Target, the TIR domain of Drosophila melanogaster Toll-like receptor 7: KLYDAVLLHSAKDSEFVCQHLAAQLETGRPPLRVCLQHRDLAHDATHYQLLEATRVSRRVVILLTRNFLQTEWARCELRRSVHDALRGRPQKLVIIEEPEVAFEAESDIELLPYLKTSAVHRIRRSDRHFWEKLRYAL

Starting binder, a 118-residue nanobody: QVQLQESGGGLVQAGGSLRLSCAASGTTLIDSLAGWYRQAPGKEREFVATIDDDGSTYYADSVKGRFTISRDNAKNTVYLQMNSLKPEDTAVYYCAVRLESRGNKNYWGQGTQVTVSS

Predicted structure:
């Protein structure tokens, strides 16, 4: 695989993603190869471009924020790419949850099947063991 | 089996206080994430506060400084202390918990009405 993870996130969350998430993963031990949606792919990447990124990545990581639900997850192309990438392979998905959406995401009918399966790693960003759990899931 | 029962709602004047309680039955709240949401008529359900199993808390901007979430695992209860209440706080308040022991399944209460008069 070209990447250990492709990280799907809202452009509004790019500062946190670039300065904290990616920095820790790419410089940690061992360093991980991370594809960032808004750093390494086109801003409005098409279904094909998103699916290719997920195909060449070992894990698909979603930074699940209110921003993500309102922007990226509203895009039909992104939802379709995620569903296609995870068909028969829900263990490929890792969800990083912000506290404000921890219970709210269940109301999204296309996200709910992934939230209900134990195969998907769901990690709260506020968890005191966040980095250990995240690296274990990747 | 697992049930959440909210209580403590009611009618209060602006500037007043209420304390909501959420009692869990059929489970322990140890190792749970707990939270409060609210829904006003005609509006989407909105986040109010969460408290993690280690006591870490997080609040919506609209309630910071006025509301305090807490938990008492020995009493199997989550609380929301609401101070300096405003008419905008009028809503049905829902308790929610996520239980790691049940595969990270979320459970919701039936809600309790809070009405703040001006």

The target site included a helical stretch from P99 to E106, which displayed the aromatic F103 among glutamates. Alongside lay strand residues E97, R122 and R124, a loop carrying S126, D127 and R128, and the helical K133. Numbering is sequential along each chain and follows no antibody scheme. All structures and outcomes were computed, and no binding was measured. The starting binder served as the first reference.

Candidate 1, A96->I + E100->Y, gave a far weaker predicted interaction than the reference. In the binder's CDR3, A96 had rested against target F103, and E100 had formed a salt bridge with target R124. The variant could not be placed reliably. Crowding at F103 and loss of the charge pair were both plausible causes.

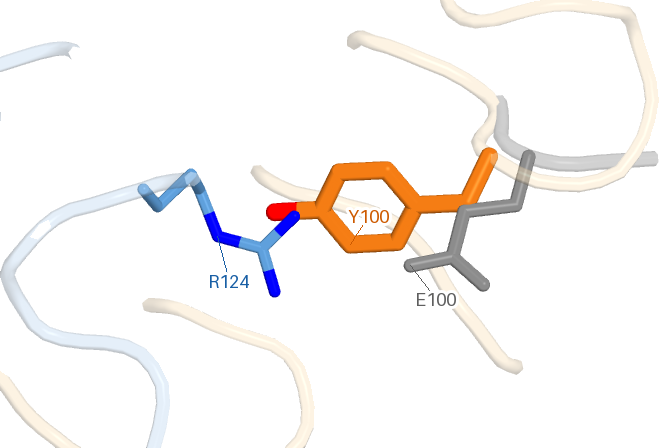
Binder edit E100->Y near target R124, overlaid on the reference pose, with the old side chain gray, the new one orange and the target blue. Throughout, dashed lines are the polar contacts of just the one model drawn; only those that persist from model to model count as bonds in the text.

Candidate 2, N106->K, was predicted to reduce affinity sharply. The CDR3 asparagine had touched target F103 and hydrogen-bonded to target E106. Lysine might seem a natural partner for that glutamate, yet no dependable pose emerged, suggesting that the fit of a short amide mattered more than opposite charge.

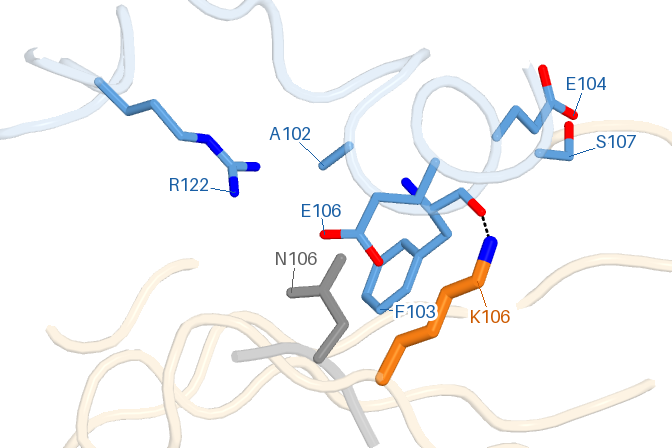
Binder edit N106->K with target F103, E106 and neighbours.

Candidate 3, A96->M + N106->K, probably impaired binding severely. Both original side chains had bordered target F103, and with longer ones the binder's placement became uncertain. The lysine had been damaging alone, so little could be concluded about methionine except that it offered no rescue.

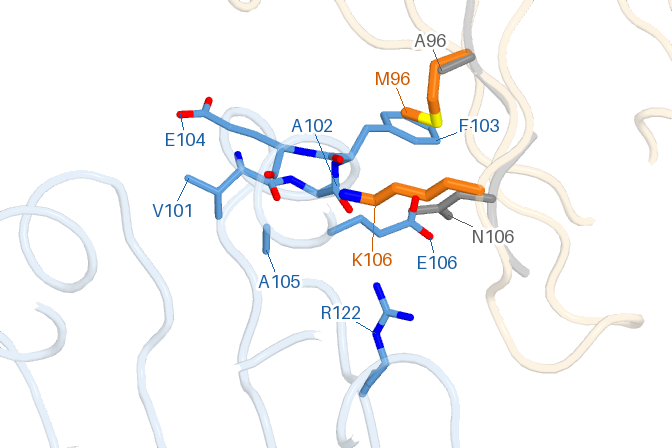
Binder edits A96->M + N106->K overlaid on the reference pose, around target F103 and E106.

With candidate 4, D52->E + Y58->S, binding was expected to increase. In CDR2, E52 kept the salt bridge to target R124 and added a hydrogen bond to target S126, plausibly through its extra reach. The smaller S58 still lay against target P99, while binder T50 eased away from target F103. Neither edit was tested alone, and both entered the new reference.

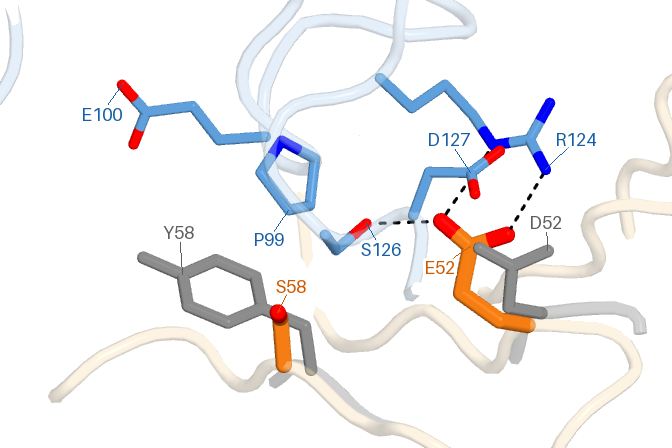
Binder edits D52->E + Y58->S with target P99, R124 and S126.

Candidate 5, T50->V + N106->D, was modelled to bind less avidly than the reference. In CDR2, V50 settled against target P99, which threonine had only grazed. Binder D106 kept its packing but set a negative charge beside target E106 and lost the hydrogen bond to it. The bridge from binder E100 to target R124 also disappeared. Repulsion was a reasonable explanation, though the valine could have contributed.

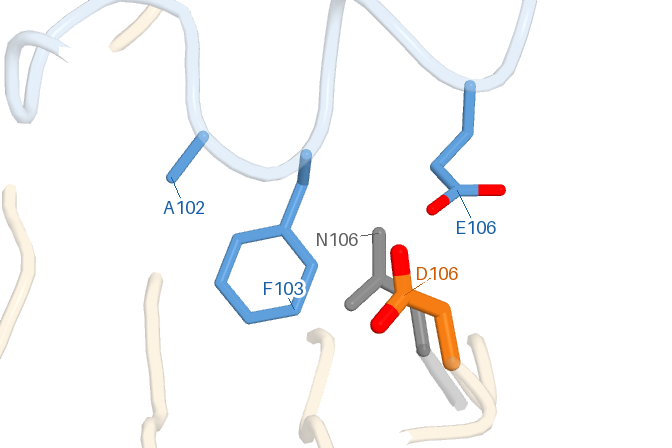
Binder edit N106->D with target A102, F103 and E106.

The interaction made by candidate 6, G35->L + D54->Q, lost much of its computed strength. G35 in CDR1 had just brushed target F103, and D54 in CDR2 had leaned on target R128. No trustworthy arrangement remained. Leucine may have lacked room, or glutamine may have removed useful negative charge near the arginine.

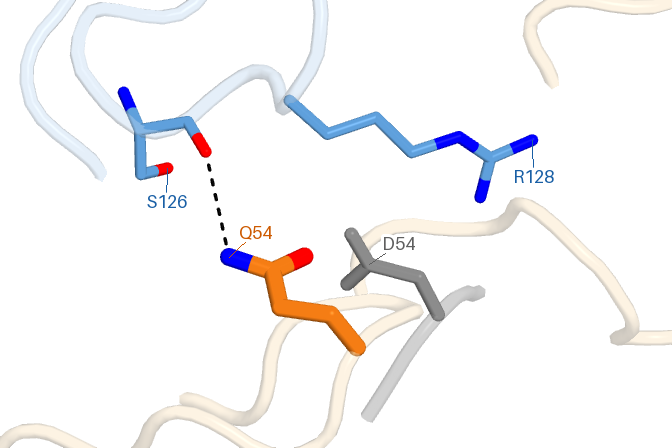
Binder edit D54->Q with target S126 and R128.

Candidate 7, S56->Y, was predicted to enhance affinity. The CDR2 serine had scarcely reached target S126, whereas tyrosine packed against it, presumably covering more of the loop. The gain came despite binder E100 now sitting near the like-charged target D127. This candidate became the reference.

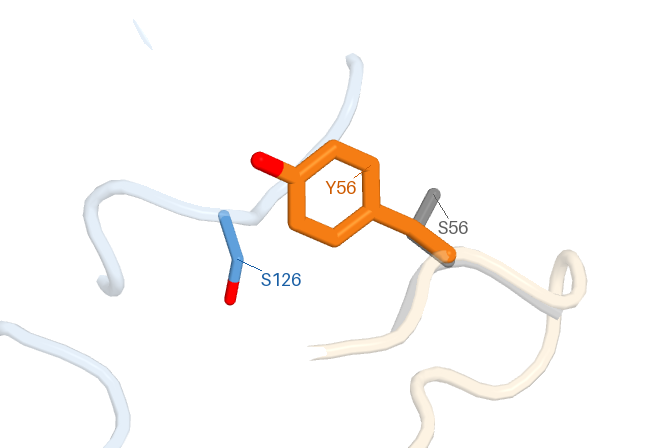
Binder edit S56->Y with target S126.

Candidate 8, Y56->I + N106->K, probably weakened binding a great deal. It replaced the ring against target S126 and the amide bonded to target E106, and yielded no convincing complex. The lysine's earlier behaviour could account for this, leaving isoleucine's effect unresolved.

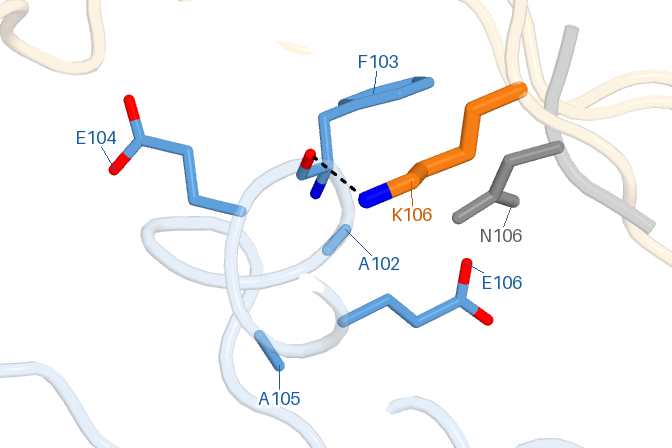
Binder edit N106->K beside target residues A102 to E106.

For candidate 9, T50->V + Y56->Q, binding was expected to fall far below the reference. Binder position 50 traded contact with target F103 for P99, and Q56 hardly met target S126. Binder L33 and D54 also lost their packing on target R124 and R128, respectively. A flexible, polar glutamine may have supported this edge poorly, although valine had now appeared in two unfavourable pairs.

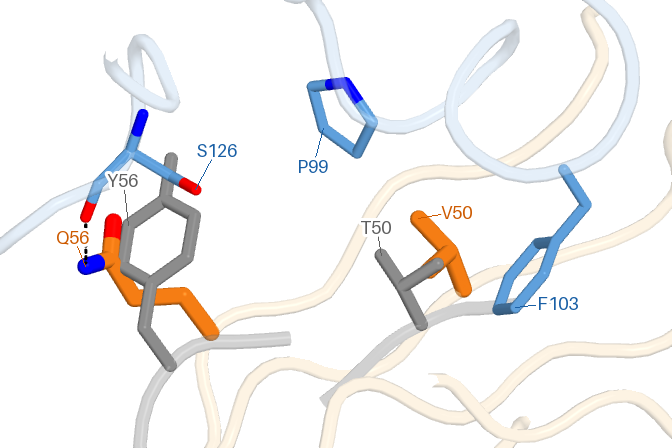
Binder edits T50->V + Y56->Q with target P99, F103 and S126.

Candidate 10, R98->E + N106->V, was modelled to hold the target much less tightly. R98 in CDR3 had formed a salt bridge with target E97 and a hydrogen bond to the backbone of target A102. Glutamate would face E97 with like charge, and valine could not reproduce the hydrogen bond from binder N106 to target E106. Without a reliable pose, both explanations remained inferences.

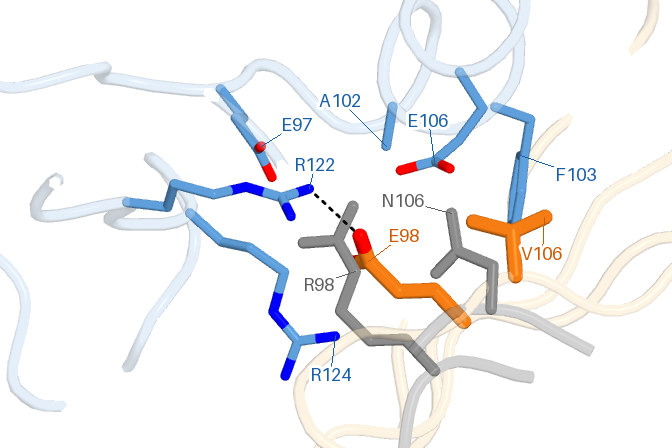
Binder edits R98->E + N106->V with target E97, F103, E106, R122 and R124.

The interaction made by candidate 11, Y56->L + R98->W, gained predicted strength. Binder L56 preserved the packing on target S126. W98 gave up arginine's salt bridge and hydrogen bond but lay across target E97, A102, F103, R122 and R124, with no positive charge beside the two arginines. Elsewhere, binder D53 gained a salt bridge to target R128, binder N104 a backbone hydrogen bond to target R122, and binder W108 a hydrogen bond to target E106. A broad, neutral ring seemed suited to this mixed surface, though its share was not isolated. Both edits passed into the reference.

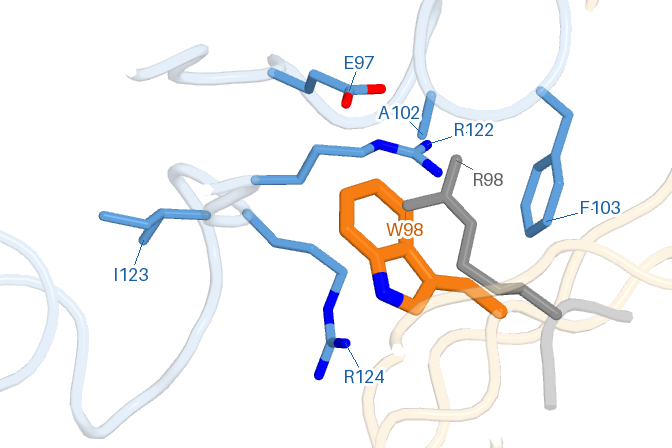
Binder edit R98->W with target E97, A102, F103, R122 and R124.

Candidate 12, E52->H + E100->W, was predicted to reduce affinity greatly. Both binder glutamates had paired with target R124, with E52 also reaching target S126 and E100 target K133. The variant found no secure placement, consistent with a need for acidic partners at this basic patch.

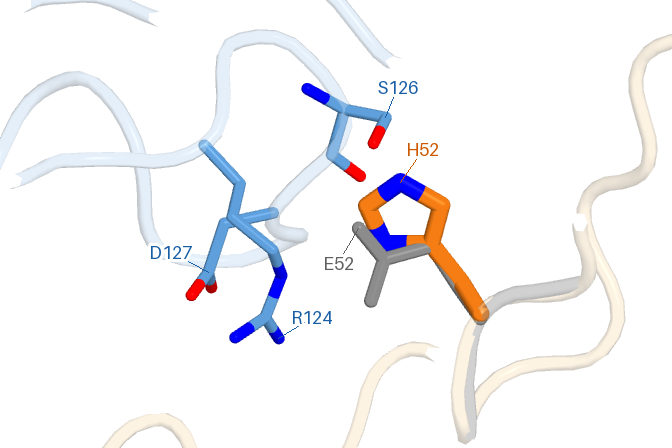
Binder edit E52->H overlaid on the reference pose, with target R124, S126 and D127.

Candidate 13, G35->D + N106->R, probably impaired binding badly. New salt bridges did form, from binder D35 to target R124 and from binder R106 to target E97 and E106. However, R106 also approached target R122 and R124, and the pose shifted. Binder L33 and Y37 came off target F103, and Y37 lost its hydrogen bond to the backbone of target E100, engaging target P99 and A102 instead. The added charge pairs apparently could not repay the disturbed packing.

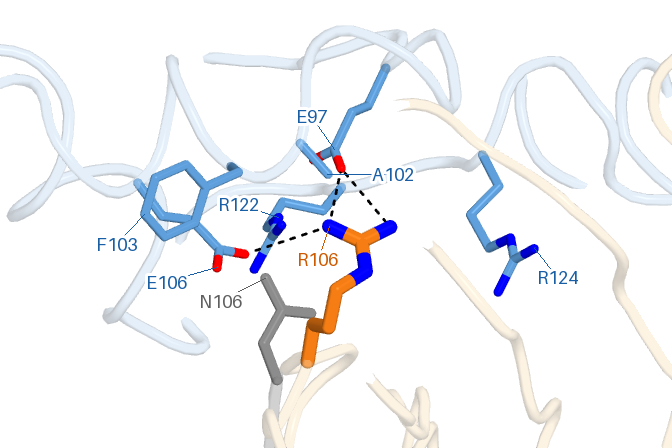
Binder edit N106->R with target E97, F103, E106, R122 and R124.

With candidate 14, W98->Q, binding was expected to decrease steeply. Tryptophan had spanned the target's helix at F103 and its strand at R122 and R124, whereas glutamine left the complex poorly defined. Since glutamine is also neutral, this single edit suggested that the ring's broad surface mattered beyond simply avoiding repulsion.

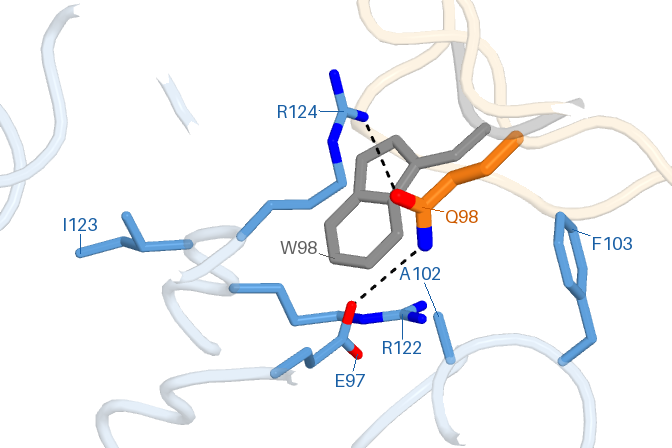
Binder edit W98->Q with target E97, A102, F103, R122 and R124.

Candidate 15, S58->D, was modelled to bind far less avidly. The CDR2 serine had sat against target P99, and the variant had no credible pose. Aspartate may have been costly to bury against proline, or been repelled by the adjacent target E100.

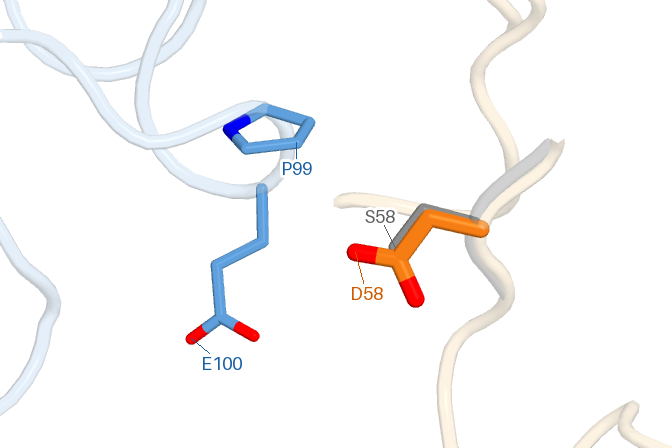
Binder edit S58->D overlaid on the reference pose, with target P99 and E100.

Candidate 11 was the best overall, carrying D52->E + S56->L + Y58->S + R98->W. Its predicted binding was far better than that of the starting binder, with moderate confidence in the modelled interface.

Final sequence: QVQLQESGGGLVQAGGSLRLSCAASGTTLIDSLAGWYRQAPGKEREFVATIEDDGLTSYADSVKGRFTISRDNAKNTVYLQMNSLKPEDTAVYYCAVWLESRGNKNYWGQGTQVTVSS

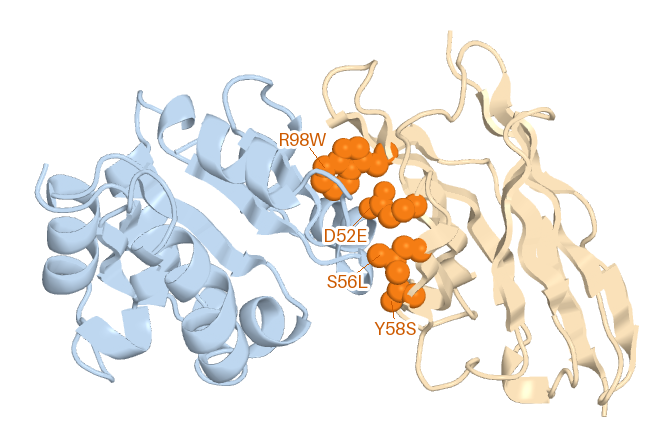
The final complex, with the target pale blue, the binder pale orange and the side chains that differ from the start as orange spheres.

Taken together, the predictions favoured a binder that enclosed target F103 with L33, Y37, A96, W98, N106 and W108. Within that group, they preferred a broad aromatic at 98 and a short, neutral amide at 106. Around it, they favoured acidic binder residues facing basic target ones: E52 and E100 at R124, E100 also at K133, and D31, D53 and D54 at R128. Leucine or tyrosine at binder position 56 suited target S126, and an uncharged serine at 58 suited target P99.

The clearest things to avoid in the binder were lysine at 106, glutamine at 98 and aspartate at 58, each tested alone. Paired edits also argued, less directly, against enlarging G35 or A96, placing valine at 50, or removing the acids. New salt bridges were not favoured when they came at the expense of the packing around target F103.